A binder for this MchS3 family protein from Erwiniaceae has to cope with a chemically mixed surface, where acidic and basic side chains lie among hydrophobic ones. Covering the greasy parts means bringing charges close together and taking water away from polar groups, which then need new partners. Every structure and binding effect described here was predicted by computation, and none was measured.

The target sequence: MKWKKIYLPGIIALTSLSVHAPPMNIEKKLASVEVFSMGFNGFIAKKMPEQLIYEEALENKNSDSIFKKVIENPDSTPESKAYAACGLWKKNLLNDINPDEILMKKMVTVLRGDILQRESLGSIIHSIKIHGCH

The starting nanobody (VHH): DVQLVESGGGVVQPGGSLRLSCVASGYSISRFSVGWYRQAPGKEREKVAHIDVNGNTLYADSAKGRFTISRDESKNTVYLQMNSLRPEDTAAYYCRAENYDEGSGYWGQGTLVTVSS

Structure prediction before any mutation:
Amino acid sequence: MKWKKIYLPGIIALTSLSVHAPPMNIEKKLASVEVFSMGFNGFIAKKMPEQLIYEEALENKNSDSIFKKVIENPDSTPESKAYAACGLWKKNLLNDINPDEILMKKMVTVLRGDILQRESLGSIIHSIKIHGCH
Amino acid sequence: DVQLVESGGGVVQPGGSLRLSCVASGYSISRFSVGWYRQAPGKEREKVAHIDVNGNTLYADSAKGRFTISRDESKNTVYLQMNSLRPEDTAAYYCRAENYDEGSGYWGQGTLVTVSS
Repeated sequence: MKWKKIYLPGIIALTSLSVHAPPMNIEKKLASVEVFSMGFNGFIAKKMPEQLIYEEALENKNSDSIFKKVIENPDSTPESKAYAACGLWKKNLLNDINPDEILMKKMVTVLRGDILQRESLGSIIHSIKIHGCH
Repeated sequence: DVQLVESGGGVVQPGGSLRLSCVASGYSISRFSVGWYRQAPGKEREKVAHIDVNGNTLYADSAKGRFTISRDESKNTVYLQMNSLRPEDTAAYYCRAENYDEGSGYWGQGTLVTVSS
């Protein structure tokens, strides 16, 4: 289902030099991230590139719209939706969204320390609502 | 543009080993962080290994201790050494080179690994 969608469009796009190489806007960059990592994780002395993309989106004048579009776009990665939830939380808008049960069960690759772990998007959103996104 | 070609997949018995290769052309692979991903039919894609431009590595807990990612800049190649293979490691394996300063990441076409009990 998700695997088939990603396999078909992504693989076709990656198989030739006719694949799109133009600069991507920040919304598209964010929507494509494959790892959710926030801040200081103890083992990585620096932020992951995906977090830097998130921070650029957060500073954008249209950040609210960007994060809402990422959450609503079915082609956005679950990792990008975790970042978007962080962004909406910082804007006090996270409670305005109601992701469906299918989306809440999608698995997110989360970097904790130096270990890539998998957590449900629902668990991540719940944690953000209670503890924030730091 | 970067082109990536994976190889080294095949059929192996449980407990066996395989070494996957991801050969890059177009640019030096050292300009990119590189990840190995896998996807079994009906399952979500999983990132299993990562090597950054400085050579730092990260692993999924499902792979740590069994898989090793490495880079050989002279061959423009990133490897995934997979040891102690299990039936649940059966999947299509893809490498991805990413440098977000240049836009989207680049994916290989994949190589199939089958661990048959």

Numbering is sequential along each chain, with no antibody scheme applied. At the start, the binder's framework supplied much of the interface, with R45 forming a salt bridge to target E34 and K64 another to target D114. In CDR2, L58 lay against target L111, D114 and L116, while Y100 in CDR3 reached target E50 and I53. A script chose the substitutions, applying each set to the current lead.

Round 1 combined N54D in CDR2 with Y100L in CDR3, and predicted binding was greatly reduced. Binder N54 had only grazed target K46, but Y100 had hydrogen-bonded to target E50 and rested against E50 and I53. Leucine cannot make that bond, although the variant could not be placed reliably and neither substitution can be singled out.

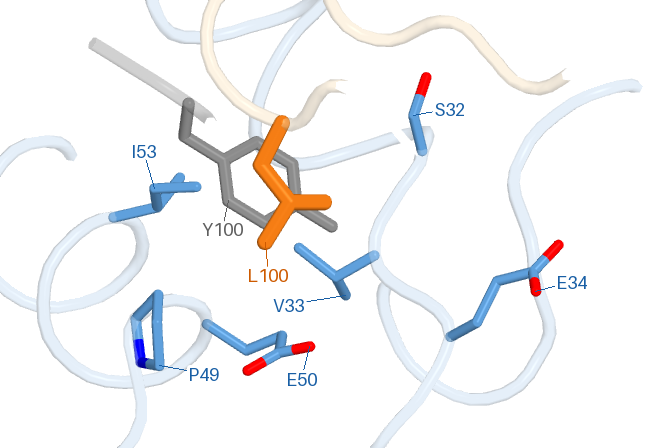
Y100L near target E50 and I53, with the old side chain in gray, the new one in orange and target residues in blue. Dashes in these pictures mark polar contacts in a single prediction; the text follows the consensus of the predictions, so the two can differ.

Round 2 tried Y59R, R96S and S104R, which reduced predicted binding. Binder R59 kept the backbone hydrogen bond to target L116 and added a salt bridge to D114. However, S96 gave up the arginine's contact with target E34, R104 found no lasting partner, and the pose moved. A new salt bridge evidently did not guarantee a net gain.

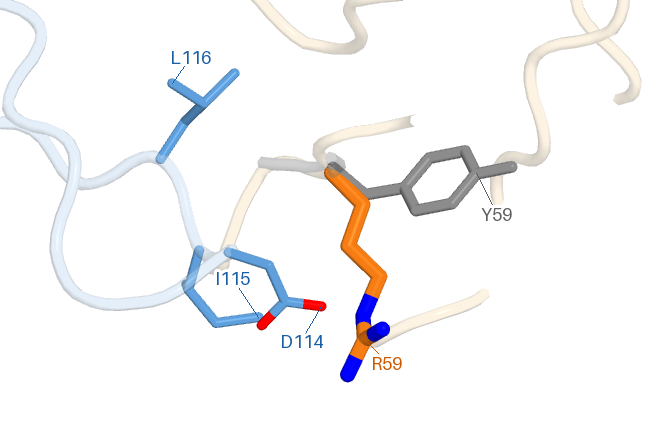
Y59R beside target D114, I115 and L116.

Round 3 brought D52Q in CDR2 and E98T in CDR3, and predicted binding improved. Binder D52 had made no stable contact, whereas Q52 lay against target P49 and hydrogen-bonded to E50. Binder E98 had sat close to that same E50, like charge against like, while T98 touched target S32 and hydrogen-bonded to E34.

The pose shifted, so that target E34 lost its salt bridge to binder R45 but gained one to K47, along with a hydrogen bond to Y37. Replacing two acids with neutral hydrogen-bond donors plausibly suited this acidic patch, though their shares cannot be separated. Both were carried forward.

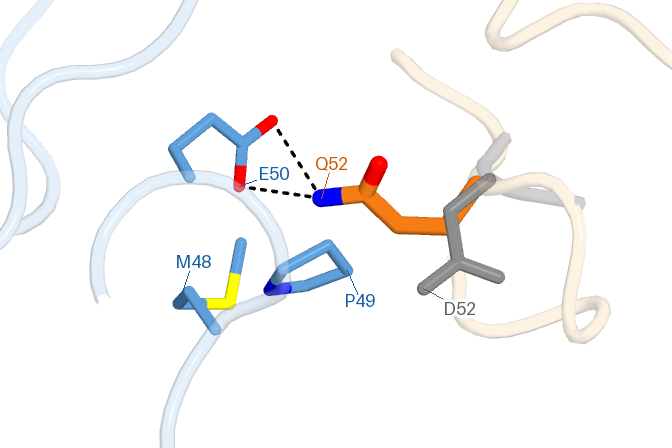
D52Q near target M48, P49 and E50, with the old binder laid onto the new pose.

In round 4, Y100P and G103S sharply reduced predicted binding. In the current lead, binder Y100 lay against target S32, V33, E50 and I53 and hydrogen-bonded to both E50 and the E34 backbone. G103 only brushed the target. Proline would remove the ring and constrain the loop, a possible reason why no dependable pose emerged.

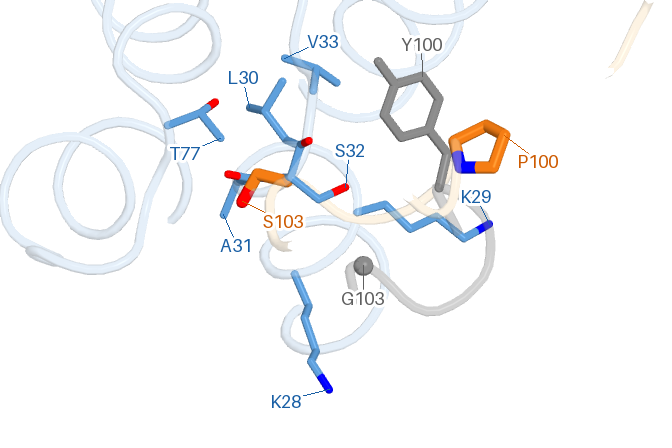
Y100P and G103S near target K28 to V33, overlaid on the earlier design's pose.

Round 5 introduced Y59F, E102A and S104K, and predicted binding fell. Binder F59 preserved the backbone bond to target L116, while positions 102 and 104 stayed at the fringe, near target K28 and S32 respectively. These contacts do not explain the decline.

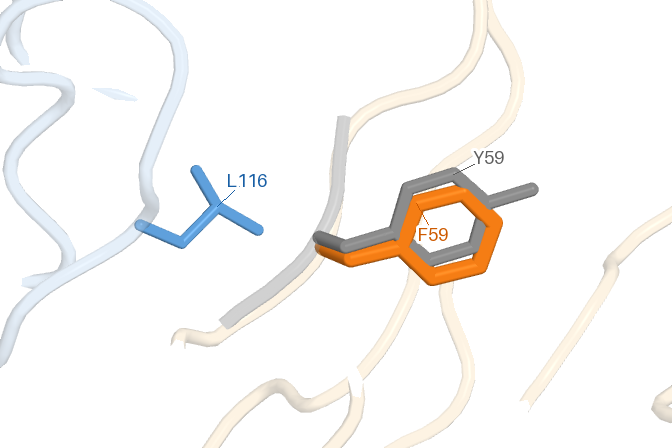
Y59F next to target L116.

With L58M and D101E in round 6, predicted binding was essentially unchanged. Binder M58 kept the leucine's contacts with target L111 and L116 and also reached M48. The longer E101 turned a glancing contact with target K29 into a salt bridge, perhaps too exposed to be worth much. Neither was kept.

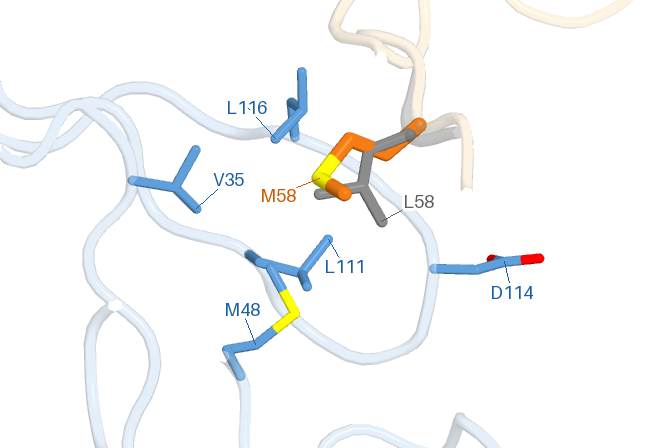
L58M among target M48, L111 and L116.

Round 7 paired Y59T with Y100F, and predicted binding dropped steeply. Phenylalanine lacks the hydroxyl that binder Y100 could offer target E50, and a branched threonine might disturb the backbone pairing of position 59 with target L116. Without a credible pose, both ideas remained conjecture.

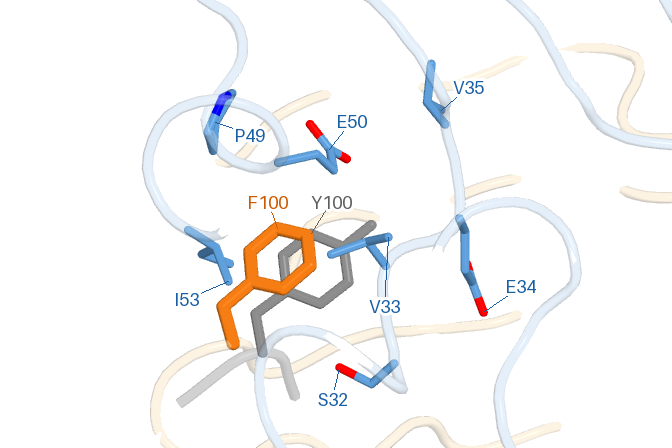
Y100F near target V33, E34, E50 and I53.

L58V and Y100L followed in round 8, with a large reduction in predicted binding. Valine is shorter than leucine and may not have reached target L111 and L116, while binder position 100 again lost its side-chain hydrogen bonding. The complex was too uncertain to show which mattered.

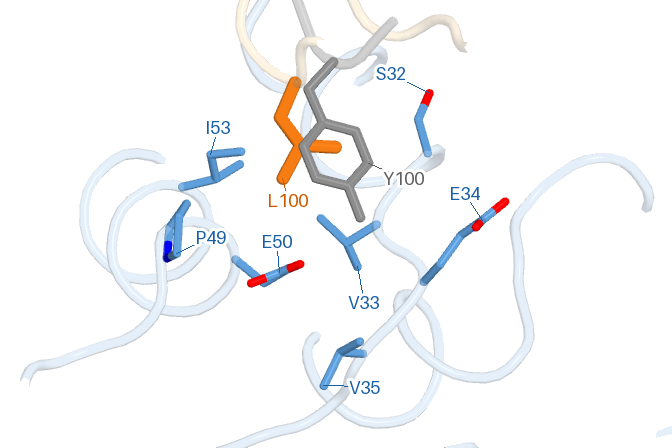
Y100L with target S32 to V35, P49, E50 and I53.

Round 9 put N56L together with Y100L, and predicted binding improved. Binder L100 gave up the tyrosine's hydrogen bonds but still sat against target V33, E50 and I53, so an aliphatic side chain could serve here. Position 56 had no stable contact before or after, leaving the gain unexplained by contacts.

Both substitutions entered the current lead. Since Y100L had also appeared in rounds 1 and 8, its effect evidently depended on the accompanying sequence, and those losses could not be charged to it alone.

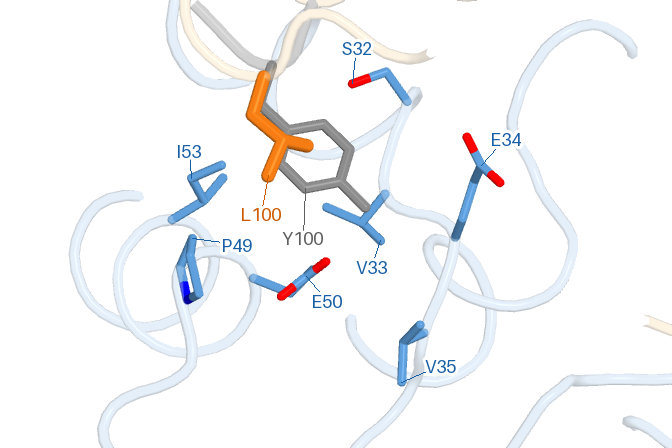
Y100L beside target V33, E50 and I53.

Round 10 tested L58Y, L100F and G103E, which heavily reduced predicted binding and left no trustworthy pose. Both binder leucines had occupied hydrophobic patches, L58 on target L111 and L116, and L100 on V33 and I53. Rings may have fitted poorly there, or replacing G103 may have strained CDR3.

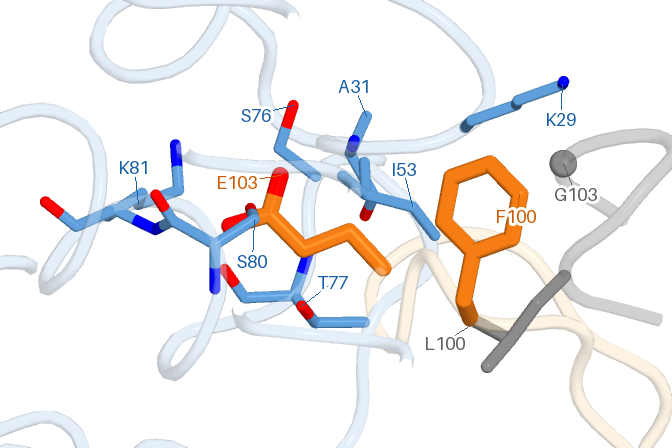
L100F and G103E near target K29, A31 and I53, overlaid on the earlier design's pose.

In round 11, L58F and A97Y lowered predicted binding. Binder F58 added target M48 and D114 to the leucine's partners, while position 97 stayed out of contact. The broader footprint did not yield a better design, possibly because the ring fitted awkwardly or because Y97 disturbed the base of CDR3.

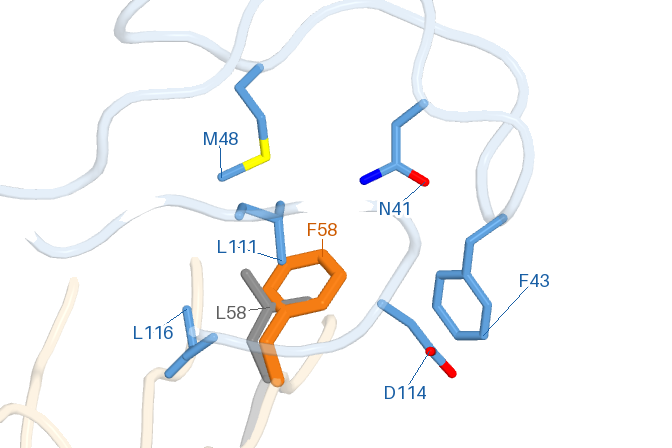
L58F among target M48, L111, D114 and L116.

Round 12, with N54D and D101E, left predicted binding about where it was. Binder position 54 stayed clear of the target, and E101 merely grazed target K29, as D101 had. The salt bridge from round 6 did not recur, and the current lead stood.

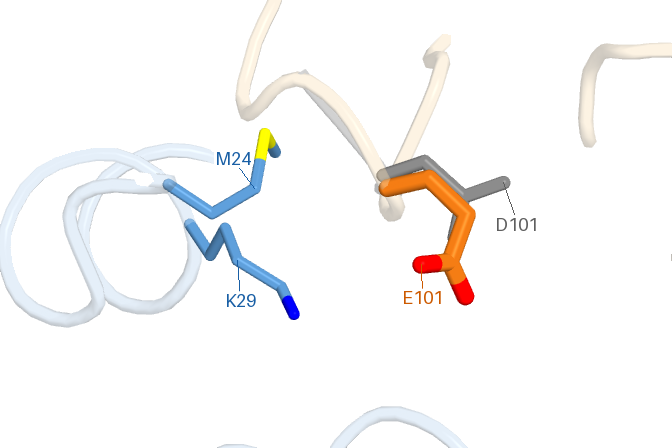
D101E near target M24 and K29.

Round 13 combined S28P and S33V in CDR1 with N54D, and predicted binding improved. Binder V33 made a faint contact with target E50, and neither P28 nor D54 engaged the target steadily. Proline and valine may have firmed up the loop, but the contacts reveal little.

All three were carried forward. In this new lead, binder L56 rested on target I44, and both Q52 and L58 touched target M48.

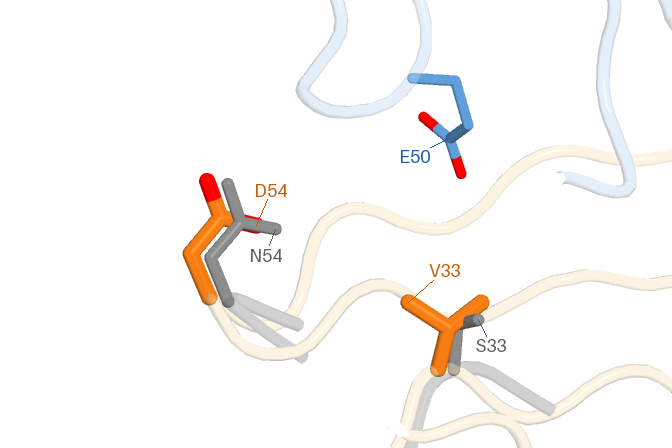
S33V and N54D, shown with target E50.

Round 14 made L100V and G103Y, and predicted binding was much reduced. Binder Y103 settled against target K28 and K29, but V100 lost the leucine's hold on target V33, E50 and I53. Valine was probably too short, or the new ring displaced the loop.

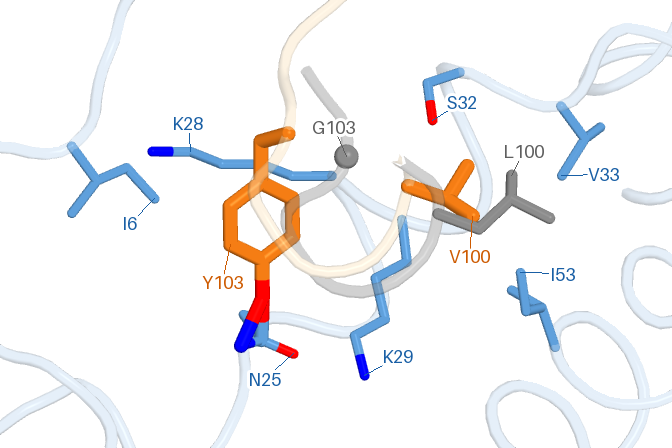
G103Y and L100V near target K28, K29, V33 and I53.

L56M, T98P and G103L, in round 15, cut predicted binding severely. Binder M56 moved from target I44 to M48, and L103 reached target A31 and D75. Meanwhile P98, which has no hydrogen-bond donor, lost the bond to target E34, and the unaltered L100 came away from target V33 and E50. This suggests that CDR3 had been pulled out of position.

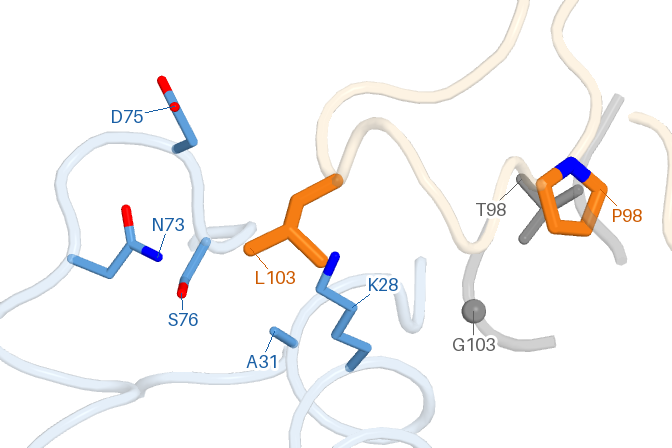
G103L and T98P near target K28, A31 and D75, with the old binder laid onto the new pose.

For round 16 the substitutions were L58V, T98S and E102L, and predicted binding fell a long way. Serine retains a hydroxyl that could serve target E34, and binder E102 had been peripheral. Shortening L58, which spanned target M48, L111 and L116, is a reasonable suspect, as in round 8. Again, no reliable pose was available to check it.

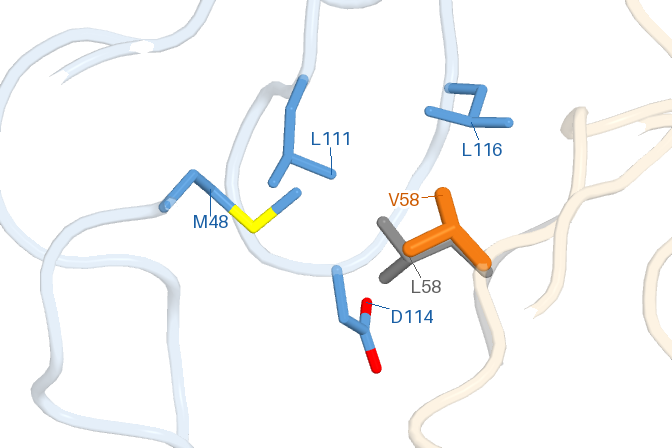
L58V near target M48, L111 and L116, overlaid on the earlier design's pose.

Round 17 changed CDR2 with H50K and L56W, strongly reducing predicted binding. Binder K50 kept the histidine's contact with target V35 and formed a salt bridge to E50, while W56 left target I44 for K46 and M48. The hydrogen bonds from binder Q52 to target E50 and from T98 to target E34 both disappeared. The new side chains seem to have displaced a more useful network.

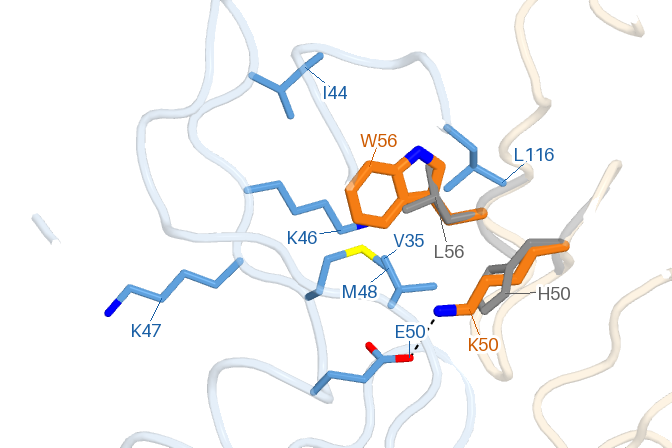
H50K and L56W near target V35, I44, K46, M48 and E50, with the old binder laid onto the new pose.

Round 18 applied R96A and G103W, and predicted binding was greatly reduced, with no convincing pose. Binder R96 had lain against target E34 and formed a salt bridge with it, which alanine cannot do. Tryptophan also put great bulk where glycine had skimmed target K28, K29 and S32. Either could have contributed.

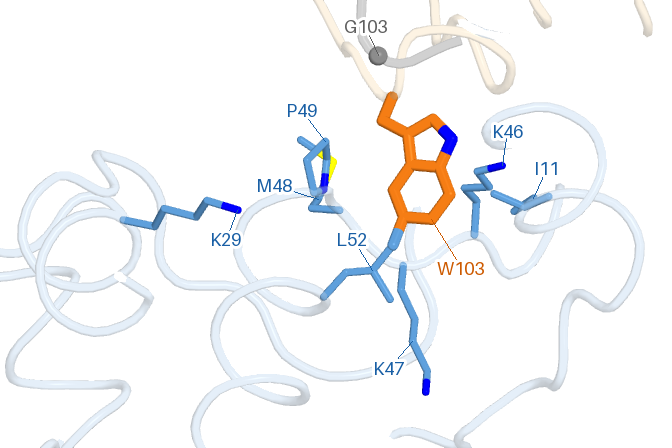
G103W, shown with target residues including K29, K46 and M48.

The best design overall came from round 13 and carried S28P, S33V, D52Q, N54D, N56L, E98T and Y100L. Its predicted binding was much improved over the start, and its interface was modelled with confidence.

The final sequence: DVQLVESGGGVVQPGGSLRLSCVASGYPISRFVVGWYRQAPGKEREKVAHIQVDGLTLYADSAKGRFTISRDESKNTVYLQMNSLRPEDTAAYYCRATNLDEGSGYWGQGTLVTVSS

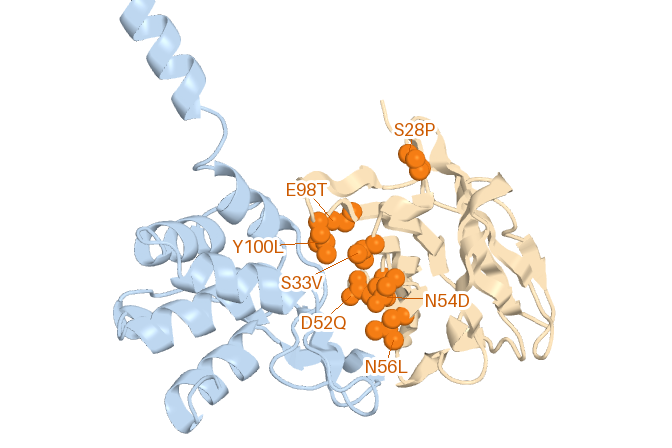
The whole final complex, with the target in pale blue, the binder in pale orange and side chains that differ from the start as orange spheres.

For this target, the predictions favored surrounding the acidic residues with donors and positive charge. Target E34 took salt bridges from binder K47 and R96 and hydrogen bonds from Y37 and T98, while target E50 paired with the neutral Q52. Further along, binder Y59 bonded to the backbone of target L116 and E44 to that of target M107, and binder K64 and E46 formed salt bridges with target D114 and R118 respectively.

On the hydrophobic patches, the predictions favored medium-sized aliphatic side chains: binder L56 on target I44, L58 on M48, L111 and L116 (methionine also appeared tolerable), and L100 on V33 and I53. They argued against acids at binder positions 52 and 98, valine or aromatic rings at 58, valine, proline or phenylalanine at 100, and replacing R96 or G103. Each caution rests on combined substitutions, so none is proven individually. Extra salt bridges or broader contact were not enough to improve predicted binding, and the costliest variants with a readable pose had lost their existing hold on target E34 or E50.